# Design review: a nanobody against Pseudomonas baseplate assembly protein V

The target was baseplate assembly protein V from Pseudomonas.

Target sequence: MSYASAEHDRMLAGVVKDCYVVALDLTASPPMCRVSDGDWVSAWVRWHSVAAGKARHWRAPTLGEQGTLLSASGDVSQGTFIPGLYGNAGAQPDNRDHVEVWRFDDGGSLIYD

Starting nanobody, numbered sequentially along the chain like the target: QVQLVESGGGLVQAGGSLRLSCAVSGRTDGIDAVGWFRQAPGKEREFVATIGWRNGYALYADSVKGRFTISRDTAKNMVFLQMNSLKIEDTALYYCAVNLSTGSVRIKDPSTYDYWGQGTQVTVSS

Modelled complex:
């Protein structure tokens, strides 16, 4: 394997990273978070919302929430975070294919069946 | 320039507790994180825990999770490592270190830390 090929493999491994939230700054504009894979901690990065155009959606990620960091050219300091990846820290709220469910921390939910 | 002074080391029986302190002084405006590392004789320096200087995030080595707690007192520029349920394998020279990174960082890698203290010895006896 050549040096150039090894460098390309390294950059590709950094383009998409599974991670979890370790810090939030909800007062920043735009709002920011830091994420980690347990060995590495990101710079402050923005996160993706369901909507950020004329319609707006607000639901901040929470500490420990899993998601995916996307970074152009493998430079995670310039990435953006997609929250909401199911895992052991946040299991799916339902397993039926005909429902829409939004479950909140206090036990409340919105369900369309 | 940042100066770091560790204290609180000593001899303790297995199962006991110690609290290490790291006093941080000098130009602290560029600090991103403060970490604790340890080195046993004949071994490489090993990550223990780190805390974000301004935001308080904490990460731990797997070997110390649930037993050690890192914290900070921002008014006094102090970082603490509370070590509970100590084991013989925790015996080491403990260093605090400062990371000045302005971006993403491999926080467990000692080479990413810019300034280091002299260390404080922790010895755990049976």
């Amino acid at each position: 394997m050549s040096y150039a090929s090894a460098e390309h493999d390294r950059m590709l491994a950094g383009v998409v990273k599974d991670c979890y939230v370790v810090a939030l700054d909800l007062t920043a504009s735009p709002p920011m978070c830091r994420v980690s894979d347990g060995d590495w901690v990101s710079a402050w990065v923005r996160w993706h919302s369901v909507a950020a155009g004329k319609a707006r959606h607000w639901r901040a990620p929470t500490l420990g929430e899993q998601g995916t960091l996307l970074s152009a050219s493998g430079d995670v300091s310039q990435g953006t975070f997609i929250p909401g990846l199911y895992g052991n820290a946040g299991a799916q709220p339902d397993n039926r294919d005909h429902v829409e469910v939004w479950r909140f921390d206090d036990g409340g939910s919105l369900i369309y069946d | 320039q940042v100066q770091l002074v560790e204290s609180g080391g000593g001899l303790v029986q297995a199962g006991g507790s110690l609290r290490l302190s790291c006093a941080v002084s000098g130009r602290t405006d560029g600090i991103d994180a403060v970490g604790w590392f340890r080195q046993a004789p004949g071994k490489e320096r090993e990550f223990v825990a780190t805390i974000g200087w301004r935001n308080g995030y904490a990460l731990y080595a797997d070997s110390v999770k649930g037993r050690f707690t890192i914290s900070r007192d921002t008014a006094k520029n102090m970082v603490f490592l509370q070590m509970n349920s100590l084991k013989i394998e925790d015996t080491a020279l403990y260093y605090c270190a400062v990371n000045l990174s302005t971006g993403s960082v491999r926080i467990k890698d000692p080479s990413t830390y810019d300034y280091w203290g002299q260390g404080t010895q922790v010895t755990v006896s049976s």

All structures and binding outcomes here were predicted by a model, not measured.

## Trial 1: Position 104

The variant with tyrosine in place of Ser104, in the binder's CDR3, was predicted to bind less strongly than the starting design. Neither could be placed on the target with confidence, so no contacts explained the difference. Serine stayed.

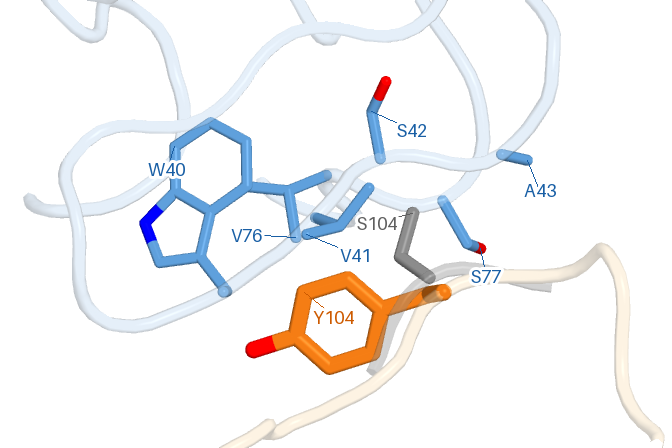
Tyrosine (orange) in place of the binder's Ser104 (gray), with target residues in blue, including Trp40, Ser42 and Ser77. Throughout, dashed lines are the polar contacts of just the one model drawn; the text goes by what most predictions agree on, which may be fewer bonds.

## Trial 2: Position 59

The binder was modified with phenylalanine in place of Leu59, in CDR2, and its predicted affinity rose. The nanobody now took up a defined position, with Phe59 against the target's Ser36, Gly38 and Val41. Glycine leaves the backbone exposed, and a flat ring may have covered that patch better than branched leucine could. The swap was carried forward.

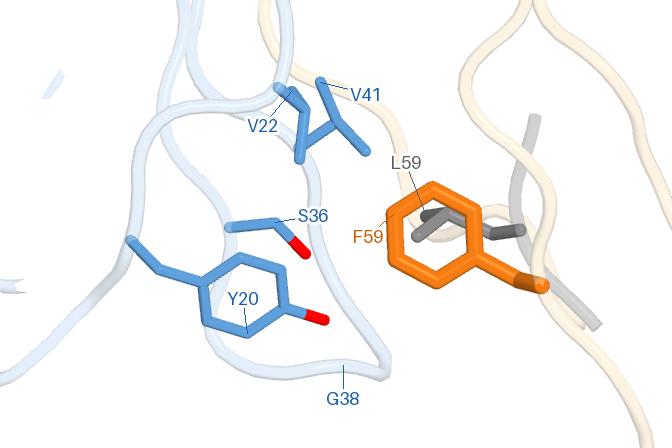
Phenylalanine in place of Leu59, with target residues including Ser36, Gly38 and Val41.

## Trial 3: Position 104

Applied to the best design so far, which now carried Phe59, tyrosine in place of Ser104 again disfavored predicted binding. Serine had rested against the target's loop residues Trp40 and Ser42, whereas the variant had no reliable placement. The large, rigid ring may have been hard to fit beside that loop, and the swap was dropped.

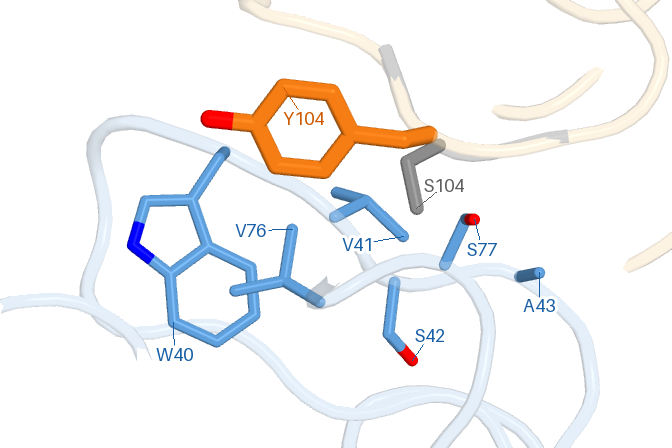
Tyrosine in place of Ser104, with target residues including Trp40, Ser42 and Val76.

## Trial 4: Position 30

Were the binder to take on serine in place of Gly30, the model indicated, binding would be essentially unchanged. This CDR1 position made no consistent contact with the target as either residue, so the added hydroxyl apparently had no partner there. Glycine was retained.

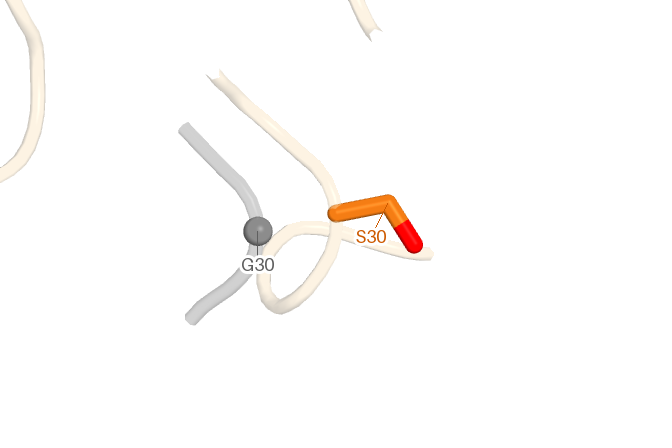
Serine in place of Gly30, with no target residue close enough to be drawn.

## Trial 5: Position 104

The variant with threonine in place of Ser104 was predicted to bind about as strongly as the best design so far. Threonine kept the contact with the target's Ser42, exchanged Trp40 for Val76, and formed a hydrogen bond to the backbone of Ala43. Elsewhere, the binder's Phe59 reached the target's Tyr20. These gains may have merely offset the lost tryptophan contact, and the swap was not adopted.

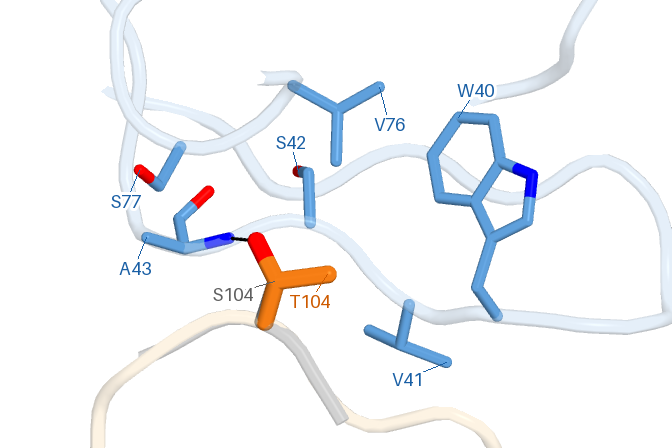
Threonine in place of Ser104, with target residues including Ser42, Ala43 and Val76.

## Trial 6: Position 104

The binder was given methionine in place of Ser104, and its computed affinity held roughly steady. Methionine still touched the target's Trp40, but left Ser42 for Val76 and Ser77. Since this long, flexible side chain was tolerated, tyrosine's difficulty probably lay in its broad, rigid ring more than its length. Serine remained.

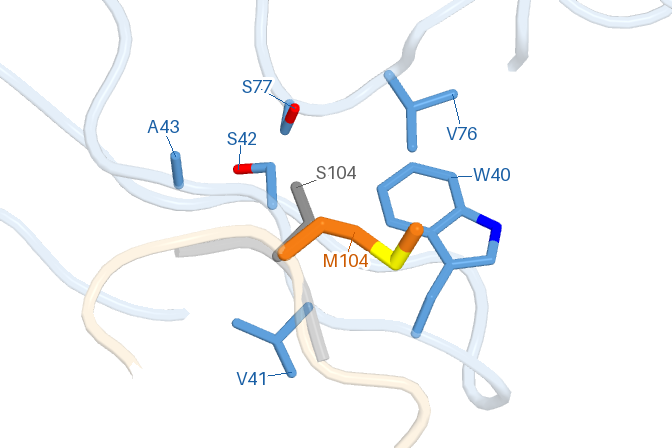
Methionine in place of Ser104, with target residues including Trp40, Val76 and Ser77.

## Trial 7: Position 57

Applied to the best design so far, asparagine in place of Tyr57 strongly disfavored modelled binding. This CDR2 tyrosine had lain against the target's Val22 and Val41, and without it the model found no dependable arrangement. A short, polar amide was probably a poor substitute for a ring covering two hydrophobic side chains. Tyrosine was kept.

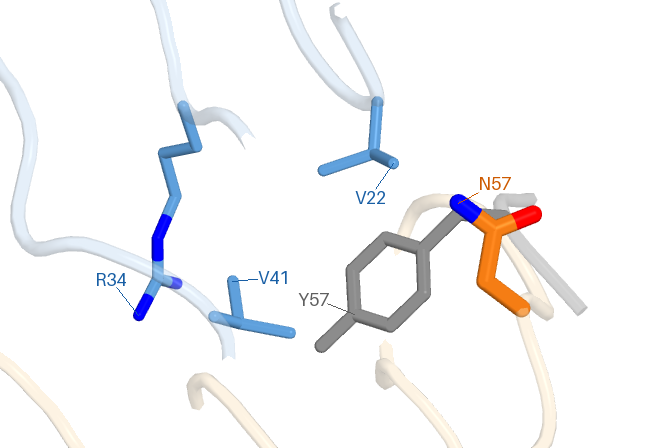
Asparagine in place of Tyr57, with the target's Val22, Arg34 and Val41.

## Trial 8: Position 108

Were the binder to carry phenylalanine in place of Lys108, the predicted result would be a large loss of binding. This CDR3 lysine had sat against the target's Asp39 and formed a salt bridge with it. An uncharged ring could not supply that pairing, which may explain why the variant lacked a convincing placement. The swap was discarded.

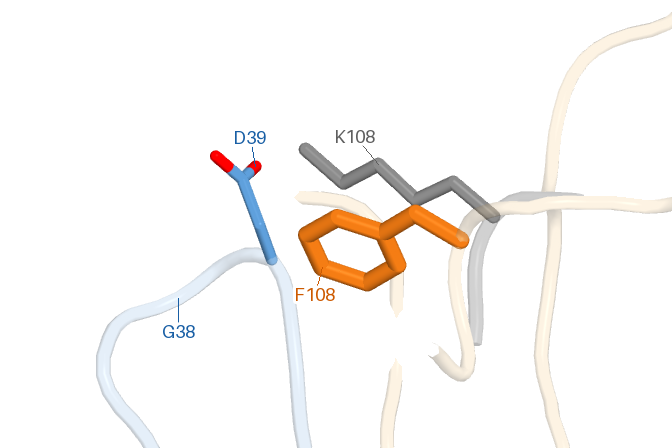
Phenylalanine in place of Lys108, with the target's Gly38 and Asp39.

## Trial 9: Position 108

The variant with tyrosine in place of Lys108 was expected to bind far less strongly. Tyrosine's hydroxyl could in principle have donated a hydrogen bond to the target's Asp39, but the complex again became uncertain. A neutral donor on a stiff ring apparently could not replace a positive charge on a flexible chain, and lysine stayed.

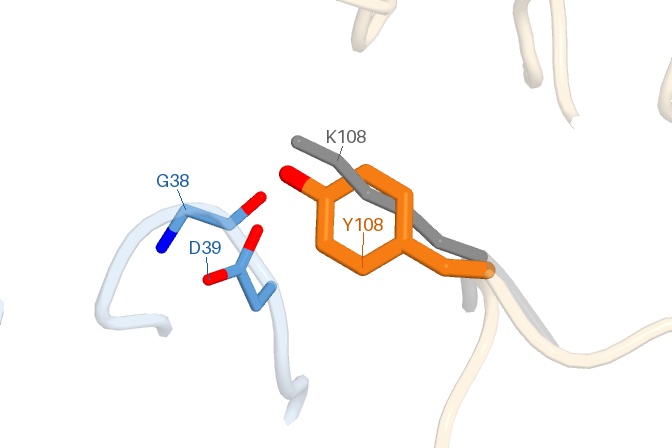
Tyrosine in place of Lys108, overlaid on the earlier design's pose, with the target's Gly38 and Asp39.

## Trial 10: Position 58

The binder was altered with proline in place of Ala58, and its predicted affinity rose. Neither residue consistently touched the target, so contacts did not explain the gain. Proline restricts the backbone, and it may have steadied the stretch of CDR2 that presented Tyr57 and Phe59. Pro58 joined Phe59 in the best design so far.

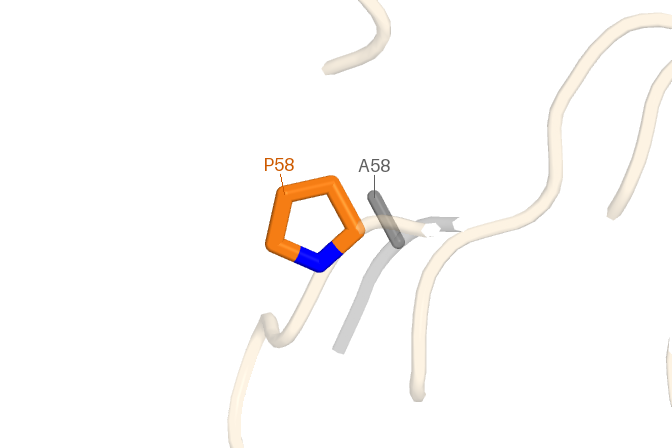
Proline in place of Ala58, with no target residue near enough to be shown.

## Trial 11: Position 57

Introduced into the best design so far, arginine in place of Tyr57 heavily disfavored predicted binding. In the Pro58 design, tyrosine had leaned on the target's Tyr20 and Val22, while the arginine variant could not be positioned reliably. Arginine offered more reach than asparagine, but its charged tip probably suited this largely nonpolar strand surface poorly. Tyrosine was retained.

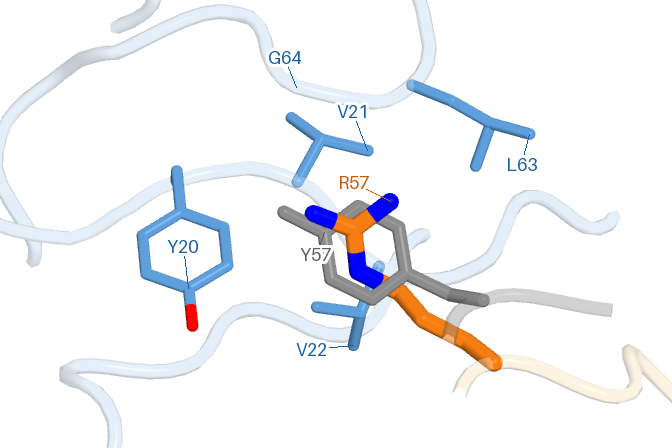
Arginine in place of Tyr57, with target residues including Tyr20, Val22 and Leu63.

## Trial 12: Position 108

Were the binder to take on glutamate in place of Lys108, the computed result would be much weaker binding. The salt bridge to the target's Asp39 was no longer possible, and no clear binding arrangement emerged. The two acids may have repelled each other, although losing the positive charge was the feature common to all three swaps here. Lysine was kept.

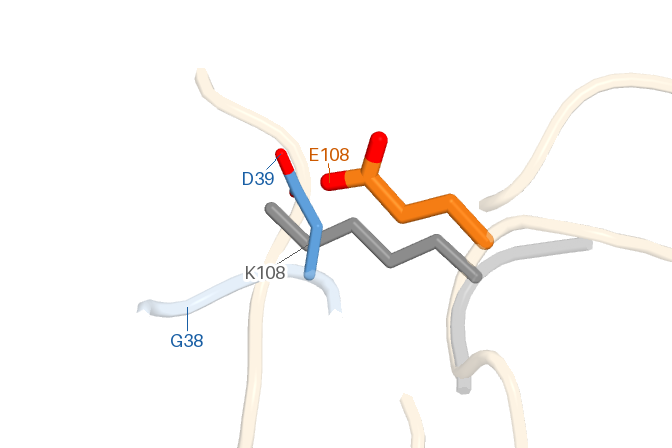
Glutamate in place of Lys108, overlaid on the earlier design's pose, with the target's Gly38 and Asp39.

## Trial 13: Position 59

The variant with tyrosine in place of Phe59 was predicted to bind far less strongly. Phenylalanine had nestled among the target's Val22, Ser36, Gly38 and Val41, and one added hydroxyl left the binder's position unresolved. That hydroxyl may have lacked room, or been buried without a hydrogen-bond partner. Phenylalanine remained.

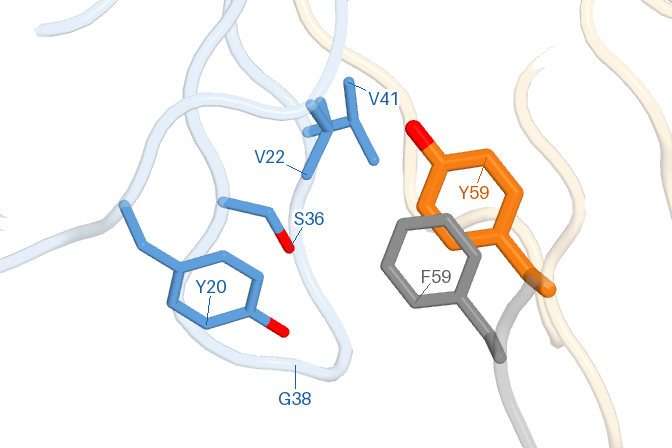
Tyrosine in place of Phe59, with target residues including Val22, Ser36, Gly38 and Val41.

## Trial 14: Position 57

The binder received aspartate in place of Tyr57, and its modelled affinity fell sharply. The ring that had met the target's Tyr20 and Val22 was gone, and no trustworthy complex remained. Neutral, positive and negative replacements had now all fared badly, which pointed to lost aromatic packing more than to any one charge. The swap was dropped.

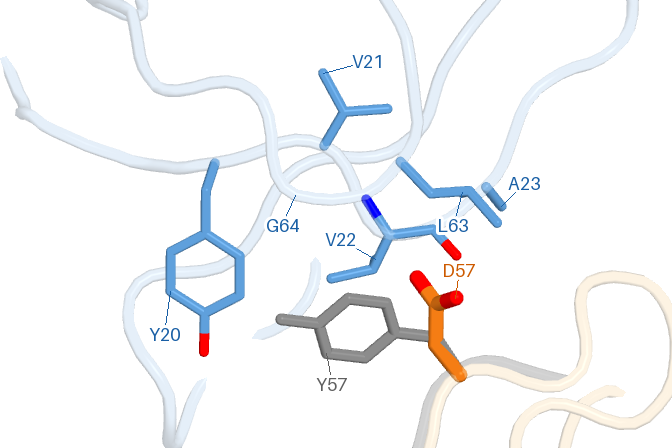
Aspartate in place of Tyr57, overlaid on the earlier design's pose, with target residues including Tyr20, Val22 and Leu63.

## Trial 15: Position 30

Applied to the best design so far, now including Pro58, serine in place of Gly30 was again about neutral for predicted binding. Position 30 still had no lasting contact with the target. Elsewhere, the binder's Ser104 gained a hydrogen bond to the backbone of the target's Ala43, and the binder's Ile107 settled against the target's Asp39. These additions brought no clear benefit, and glycine stayed.

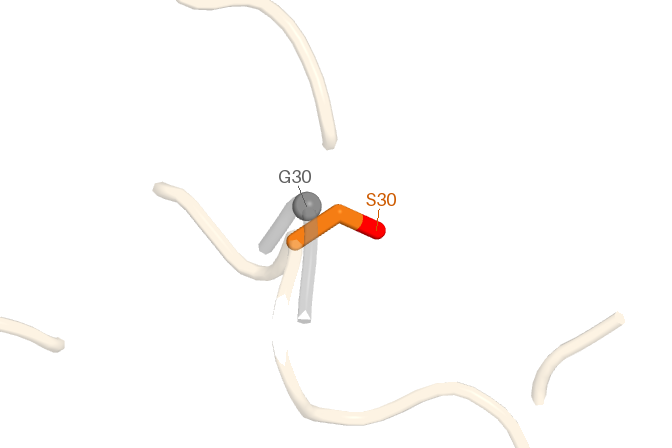
Serine in place of Gly30, with no target residue within drawing distance.

## Trial 16: Position 52

Were the binder to take on leucine in place of Gly52, the predicted result would be a large improvement in binding. Glycine had made no stable contact from this CDR2 position, whereas leucine reached the target's Val22 and Val41. It probably filled a gap over the two valines, extending the hydrophobic cover provided by the binder's Tyr57 and Phe59.

Other contacts shifted too, and may have contributed. The binder's Arg54 came to rest against the target's Asp25, its Asn55 formed a hydrogen bond to the backbone of the target's Val22, and its Ile107 pressed against the target's Asp39. The binder's Tyr57 lost touch with the target's Tyr20. The swap was kept.

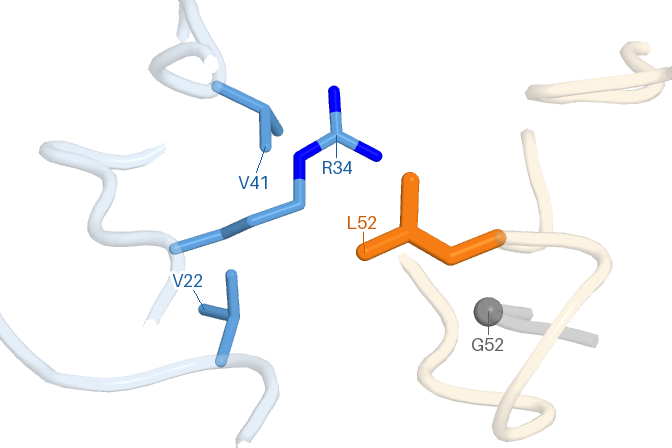
Leucine in place of Gly52, with the target's Val22, Arg34 and Val41.

## The resulting design

The best design overall combined Leu52, Pro58 and Phe59, all in CDR2. It was predicted to bind far better than the starting nanobody, although confidence in its modelled interface was only moderate.

Final sequence: QVQLVESGGGLVQAGGSLRLSCAVSGRTDGIDAVGWFRQAPGKEREFVATILWRNGYPFYADSVKGRFTISRDTAKNMVFLQMNSLKIEDTALYYCAVNLSTGSVRIKDPSTYDYWGQGTQVTVSS

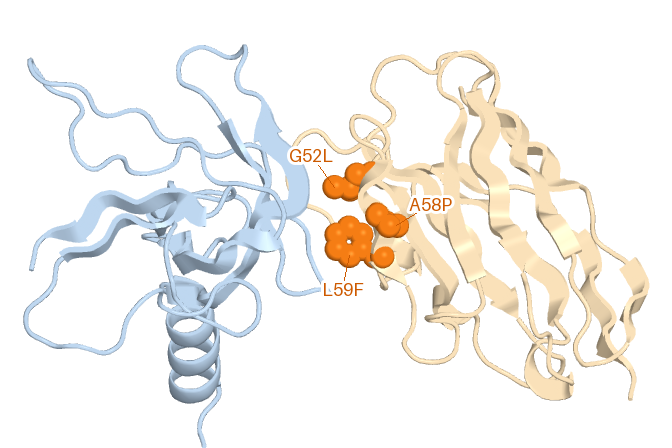
The whole final complex, with the target in pale blue, the binder in pale orange and the side chains that differ from the start as orange spheres.

## What the predictions favored

The predictions favored hydrophobic cover for the target's Val22 and Val41, supplied by leucine at binder position 52, tyrosine at 57 and phenylalanine at 59. Proline at 58 helped without steady contact, perhaps by holding the neighboring rings in place.

They also favored lysine at binder position 108, paired with the target's Asp39. Nearby, the binder's Val105 and Ile107 made backbone-to-backbone hydrogen bonds with the target's Val41 and Asp39, respectively. Salt bridges joined the binder's Asp32 to the target's Arg34 and the binder's Arg54 to the target's Asp25, though no swap tested them.

Binder position 104 accepted serine, threonine or methionine, and position 30 accepted glycine or serine. On these predictions, the choices to avoid were asparagine or a charged residue at 57, tyrosine at 59 or 104, and an aromatic or acidic side chain at 108.